# Side-chain swaps in an antibody Fv against a Maritalea Lrp/AsnC regulator

The binder covers a largely acidic surface of an Lrp/AsnC family transcriptional regulator from Maritalea, where helices and neighbouring loops and strands present carboxylates among aromatic and aliphatic side chains. All structures and binding outcomes here are computer predictions, not measurements.

Target sequence: MTTCVFVQLRCHPGKTYEVADAIYEREITSELYSTSGDFDLLMKIYIPDGEDVGMFINDHIVDIPGISRSLTTLTFKAF

Starting Fv: VH: EVQLQQSGAELVKPGASVKLSCKASGYTSNEVLMHWVKQRPGRGLEWIGRINLLIEFAKYNEKFKSKATLTVDKPSSTAYMQLSSLTSEDSAVYYCARKDTFPKTKSYYWGQGTTLTVSS VL: QAVVTQESALTTSPGETVTLTCRSSTGAVNRYNYANWVQEKPDHLFTGLIGGMLSRRPGVPARFSGSLIGNKAALTITGAQTEDEAIYFCALRIEDENVFGGGTKLTVL

Backbone model:
């Protein structure tokens, strides 16, 4: 069973498209949107069974050049 | 369903250039990367590169950086690969391929391939 | 240039379990290599089976599974069927490039 999480990303000015491209290349997101407000991107991802959510995010997302801030939202149940 | 329709077979002379096309149709996918792959008989598959169809950002296998140029025409949803300075080593079948990223979705979609023959 | 190595051929029988492997010349295969598995059937019919997170693609039969075993990526077919006779390629991400293996021809007799 995979765990569904949402990740919001704030990107450095002018870097949003490069960050989005890097996210697509890593084959980790099921959905990716540009957003208004305090964040620039919203990701929906499924964490593989047995993976630590924090480590997965750090290993695959946080090291992408151009990200200034991230916020991970865990989910418990889909309705 | 997503279908990738590639351009027809090409017969070209050494030293020339050729532009191959890959048109996507019938899809509502979030996946925006179009990959290009070379297959020579008995030699397996080689990844040439990929282009982001939305922002037109391409990345290449270093081996193909001076050989291939990837572009896209957004209005027609058509990706292109131009191969330059053709030699007999460029004779191959070339595929475009893409992945649908929705969780309920289809496997990688591969085009039917375009046969390129470089001959004197 | 990195080389990705697969068995050239394997033979199995219907109902048997068979495992195909995929090795990198640059080191042990791990989760950062995003191993992908693709099936080629006659008339250049390519089907993606396993994505880079070792998950089975939608619509792919449950008998196909991806894993990491030792230093290699592995594709396991649990209960092989005659229609599984095909060529299987793996691709690994190595230094921002994708590198295909030479392909494994699976014969099901």

Binder residues carry the prefix VH or VL and are numbered sequentially along each chain; residues without a prefix belong to the target. Each variant is compared with the reference, the best design so far.

## The heavy-chain loops

VH N52Y in CDR-H2, together with VH F102I in CDR-H3, leaves the modelled likelihood of binding about the same. The tyrosine gives up the asparagine's hydrogen bond to D21 and rests against Y24, while the isoleucine loses a glancing contact with S30. Other contacts shift too, so gains and losses may cancel. Neither swap is kept.

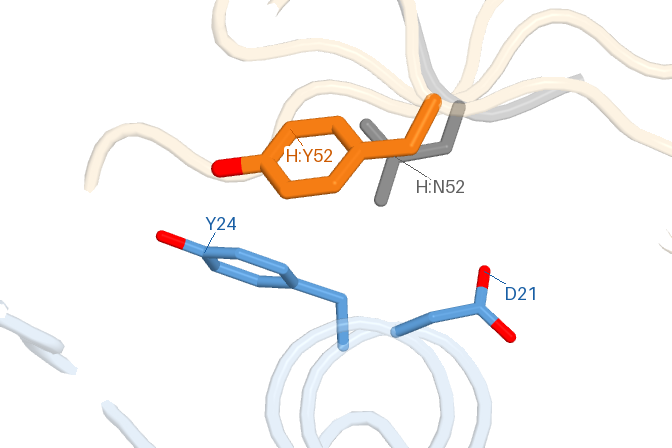
VH N52Y beside D21 and Y24, with the old side chain in gray, the new one in orange and target residues in blue. Throughout, dashed lines are the polar contacts of just the one model drawn; a bond that most other predictions lack is treated as absent in the text.

VH Y108N in CDR-H3 makes no appreciable difference to the prediction and is set aside. Neither side chain holds a steady contact with the target, which probably explains the tolerance.

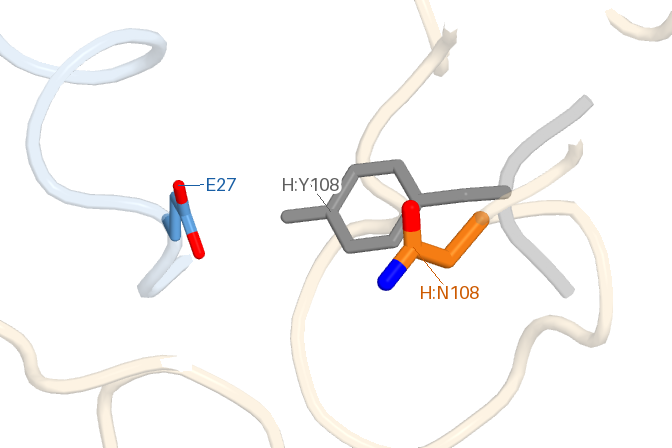
VH Y108N, shown with E27.

With VH F57D in CDR-H2, the Fv is less likely to bind, by the model. The phenylalanine lies against D21, and the variant cannot be placed reliably on the target. Aspartate removes the ring and would put a negative charge beside another, a plausible reason for the loss.

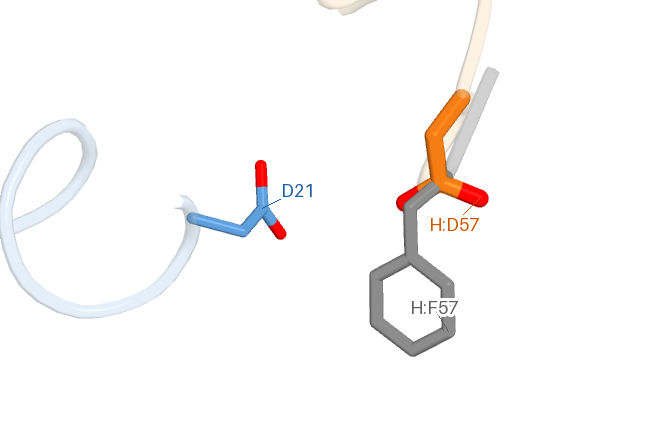
VH F57D, shown with D21.

## The acidic helix and the patch around H60

Pairing VH K59R in CDR-H2 with VL Y32A in CDR-L1 makes binding more likely in the model, and this variant becomes the reference. The lysine's salt bridge to E25 gives way to an arginine bridge to D21, one helical turn away. The VL tyrosine hydrogen-bonds to D59 and lies against D59 and H60, whereas alanine only grazes them. Elsewhere, VH N52 trades its bond to D21 for contact with Y24, VH T101 also reaches Y24, and VL N36 gains a hydrogen bond to E27. The benefit cannot be assigned to either swap alone.

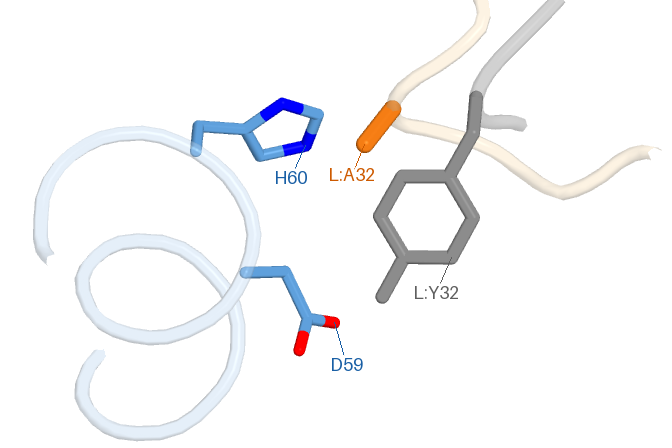
VL Y32A, shown with D59 and H60.

VL G52R in CDR-L2 lowers the predicted chance of binding. The glycine backbone hydrogen-bonds to E27, in a target loop. Arginine instead leans on E25 and E27, forming a salt bridge with E25 and a hydrogen bond to its backbone. Meanwhile, VL N36 loses E27, VH T101 loses Y24 and VH F102 loses E31. The new charge pair apparently cannot repay the disturbance caused by a bulky side chain.

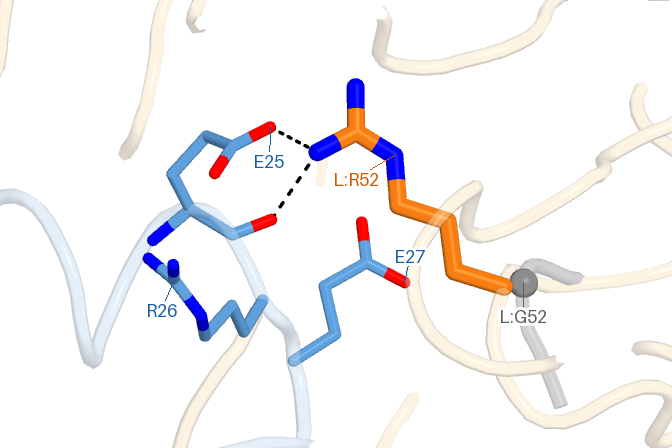
VL G52R, shown with E25, R26 and E27.

The VL Y34A variant, in CDR-L1, is less likely to bind by the model. In the reference, the tyrosine sits against R26 and H60 and hydrogen-bonds to H60. Alanine has neither the ring nor the hydroxyl, and no dependable complex emerges.

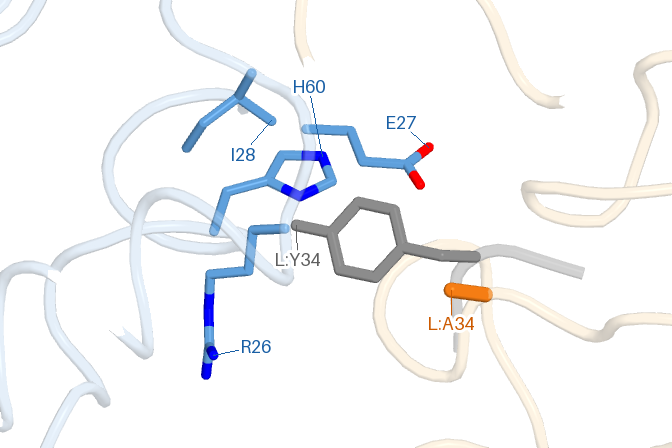
VL Y34A, shown with R26, E27, I28 and H60.

VL Y34W, at the same position, also reduces the modelled likelihood of binding and leaves the binder's placement uncertain. Tryptophan is aromatic, but it is larger and lacks the hydroxyl. The two swaps together suggest that this site suits tyrosine's particular size and hydrogen bonding, and the tyrosine stays.

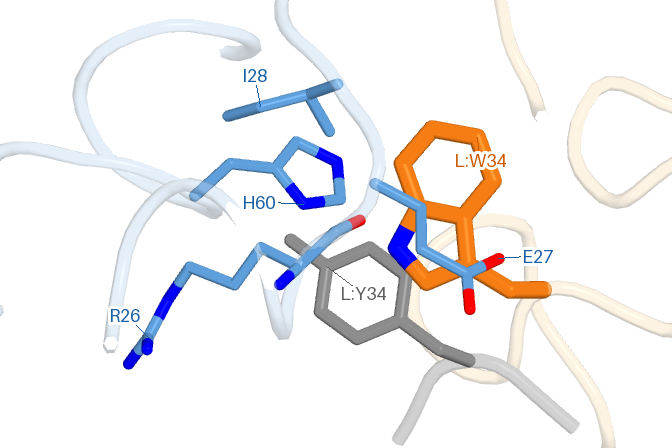
VL Y34W, shown with R26, E27, I28 and H60.

VH R50Q in CDR-H2 makes the Fv far less likely to bind, according to the model. The arginine forms a salt bridge with D21 and lies along E25. Glutamine is shorter and neutral, so it presumably cannot complement this acidic face of the helix, although the variant's structure is too uncertain to confirm that.

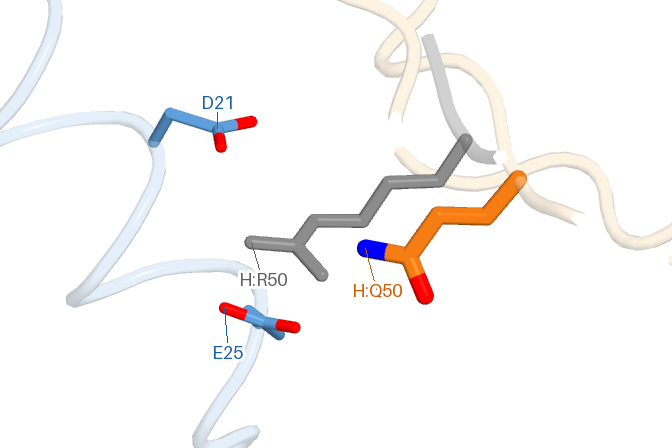
VH R50Q, shown with D21 and E25.

With VL R31T in CDR-L1, predicted binding becomes far more likely, and the swap is carried forward. The arginine's salt bridge to E51 is replaced by a hydrogen bond from threonine to H60. VH N52 regains its bond to D21, VH I55 reaches A20 and VL Y34 meets E27, while VH K99 packs less against E27 and VH F102 leaves E31. A short polar residue may let the whole Fv settle better, even at the cost of a charge pair.

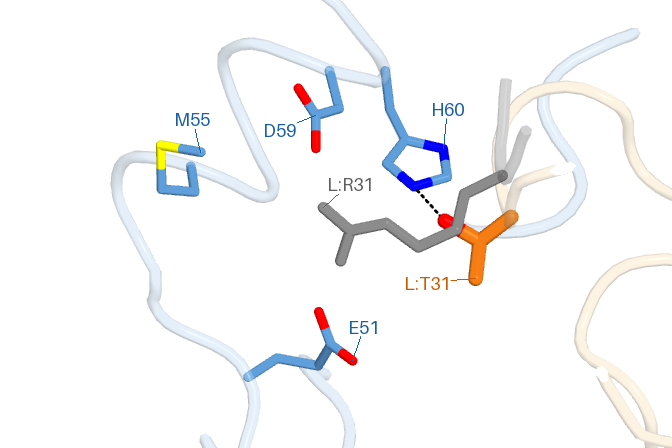
VL R31T, shown with E51, M55, D59 and H60.

## Around Y24 and the E27 loop

A variant combining VH L54V in CDR-H2 with VL G51R in the framework is much less likely to bind, by the model. Valine loses the leucine's faint contact with Y24. Arginine forms a salt bridge with E27, which the glycine only brushes, but VL N36 loses its bond to E27 and VL M53 comes away from I28 and F56. Crowding by the arginine is a reasonable explanation, though neither swap is tested alone.

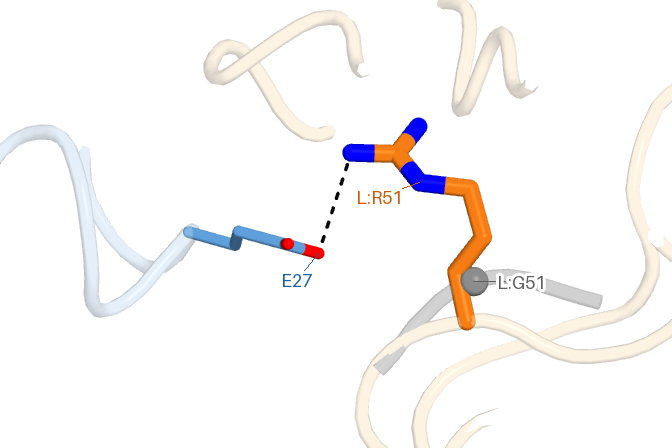
VL G51R, shown with E27.

VH I55L in CDR-H2 raises the modelled likelihood of binding and joins the reference. Leucine keeps the isoleucine's contacts with A20 and D21 and adds Y24. The two side chains are equal in size, so the gain probably comes from shape: branching farther from the backbone may fit the helix surface better.

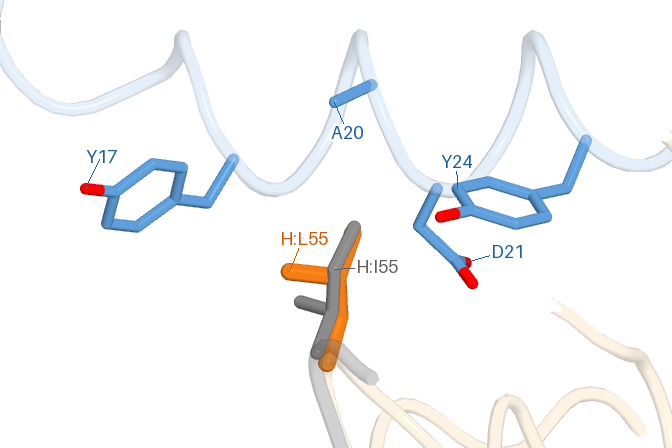
VH I55L, shown with Y17, A20, D21 and Y24.

After VH P103A in CDR-H3, the model finds binding about as likely as before. Proline rests on S30, in a target strand, and alanine makes no lasting contact. That interaction seems to contribute little, and the reference retains proline.

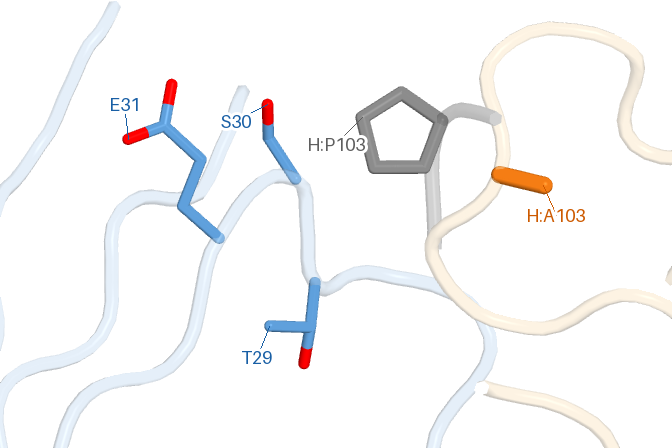
VH P103A, shown with T29, S30 and E31.

## Nonpolar contacts of CDR-L2 and CDR-H2

VL M53I in CDR-L2 sharply lowers the predicted likelihood of binding. Methionine nestles against I28, P48 and F56, while isoleucine holds none of them. The hydrogen bonds from VL N36 and VL G52 to E27 also disappear, and gains elsewhere, including a bridge from VH R59 to E25, do not compensate. This hydrophobic patch appears to need the reach and flexibility of an unbranched side chain.

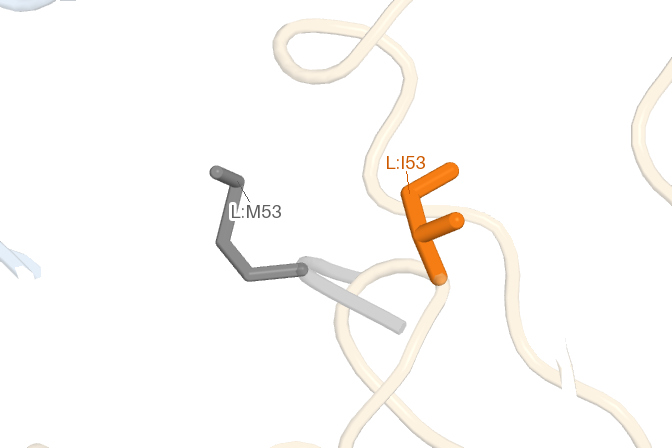
VL M53I, with the old binder laid onto the new pose and no target residue near enough to draw.

Together, VH F57I in CDR-H2 and VL M53T in CDR-L2 leave the Fv less likely to bind in the model. Isoleucine keeps the phenylalanine's contacts with Y17 and D21 but misses E18. Threonine loses the methionine's hold on I28, P48 and F56, again consistent with a short, branched residue failing to reach. Either swap could account for the decline.

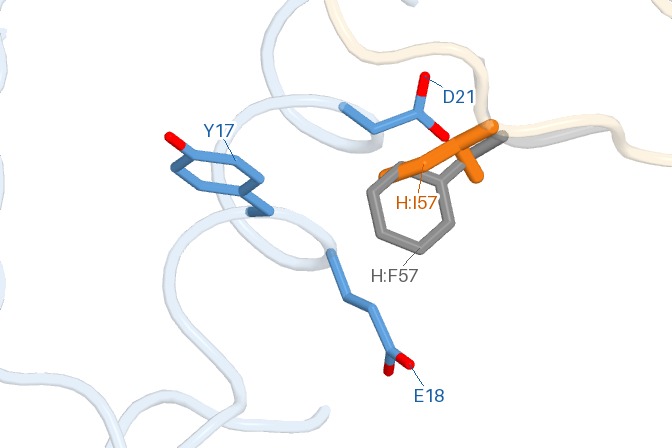
VH F57I, shown with Y17, E18 and D21.

## Polar partners of D21, E25 and E27

By the model, VH R50I in CDR-H2 makes binding far less likely. In the current reference, the arginine bridges both D21 and E25; isoleucine merely touches E25. VH R59 picks up a bridge to E25, but VH L55 loses A20 and D21, and VH F57 loses Y17. Since both polar and nonpolar neutral replacements fare badly, arginine's charge and length probably matter here.

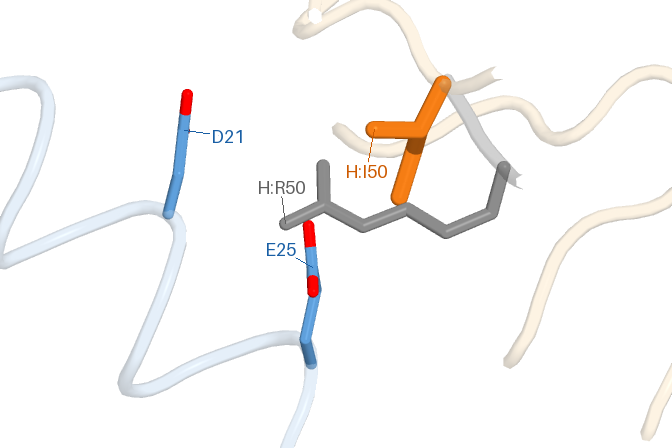
VH R50I, shown with D21 and E25.

The variant carrying VH K99H in CDR-H3 and VL R93E in CDR-L3 has a much lower predicted chance of binding. In the reference, the lysine pairs with E27, and the arginine pairs with E25 despite lying near the positive R26. Histidine is mostly neutral, and glutamate might suit R26 but would repel E25. Both salt bridges are plausibly lost, but the variant yields no trustworthy structure and the two effects cannot be separated.

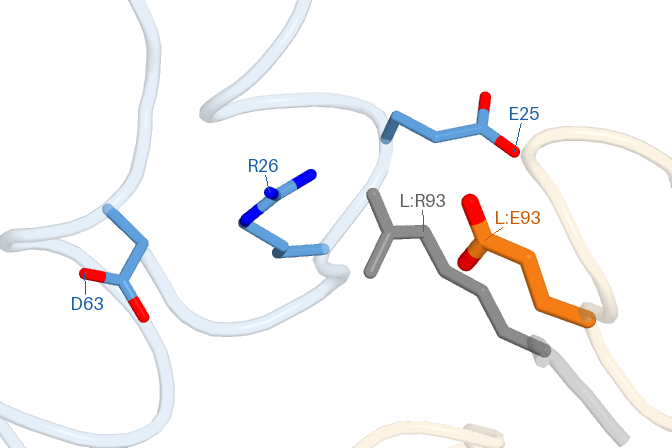
VL R93E, shown with E25, R26 and D63.

VH N52R in CDR-H2 gives an Fv that is far less likely to bind, by the model. The asparagine hydrogen-bonds to D21, whereas arginine lies across D21 and Y24 without forming a salt bridge. VH L55 shifts from A20 and D21 toward Y17, and VL A32 loses H60. The long side chain seems to displace its neighbour without putting its charge to use.

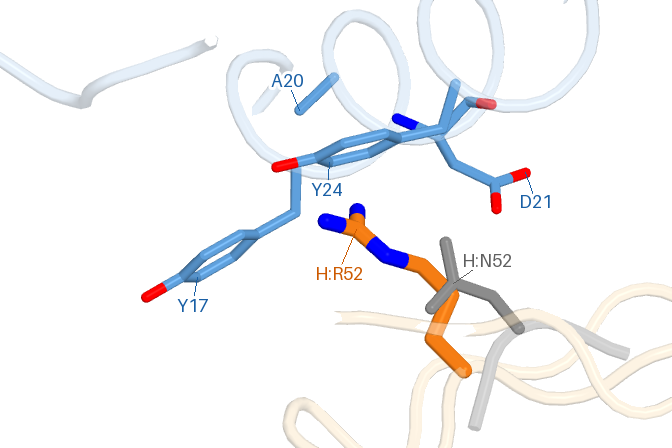
VH N52R, shown with Y17, A20, D21 and Y24.

## The interface as a whole

The best design carries VH I55L, VH K59R, VL R31T and VL Y32A. By the model, it is far more likely to bind than the starting Fv, and its interface is predicted with confidence.

Final Fv: VH: EVQLQQSGAELVKPGASVKLSCKASGYTSNEVLMHWVKQRPGRGLEWIGRINLLLEFARYNEKFKSKATLTVDKPSSTAYMQLSSLTSEDSAVYYCARKDTFPKTKSYYWGQGTTLTVSS VL: QAVVTQESALTTSPGETVTLTCRSSTGAVNTANYANWVQEKPDHLFTGLIGGMLSRRPGVPARFSGSLIGNKAALTITGAQTEDEAIYFCALRIEDENVFGGGTKLTVL

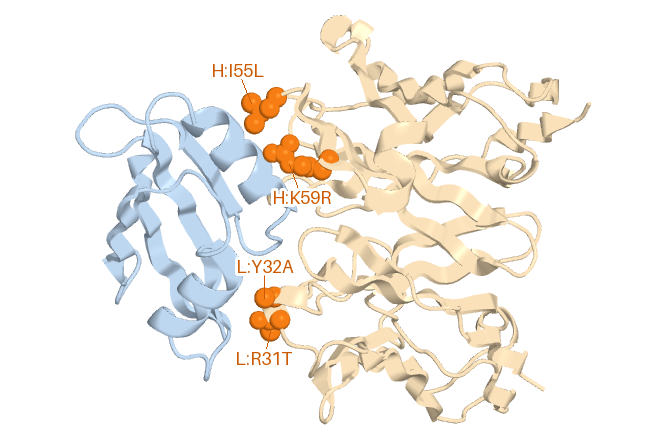
The final complex, with the target in pale blue, the binder in pale orange and side chains that differ from the start as orange spheres.

The predictions favor well-placed positive charges against D21, E25 and E27. The evidence is clearest for arginine at VH 50, with further salt bridges from VH R59, VH K99, VL R57 and VL R93. Along the acidic helix, they favor a compact hydrogen-bonding asparagine at VH 52, leucine at VH 55 and phenylalanine at VH 57. In the light chain, they favor methionine at VL 53 for the I28, P48 and F56 patch, and threonine at VL 31 and tyrosine at VL 34 as partners for H60. A small residue is accommodated at VL 32, and VH 103 and VH 108 appear tolerant.

The changes to avoid are neutralizing VH 50, placing acidic side chains opposite the target's carboxylates, and putting short, branched residues at VL 53. Extra arginine is no general remedy for this acidic surface: variants with it at VH 52, VL 52 or, alongside another swap, VL 51 all lose neighbouring contacts and are predicted to be less likely to bind.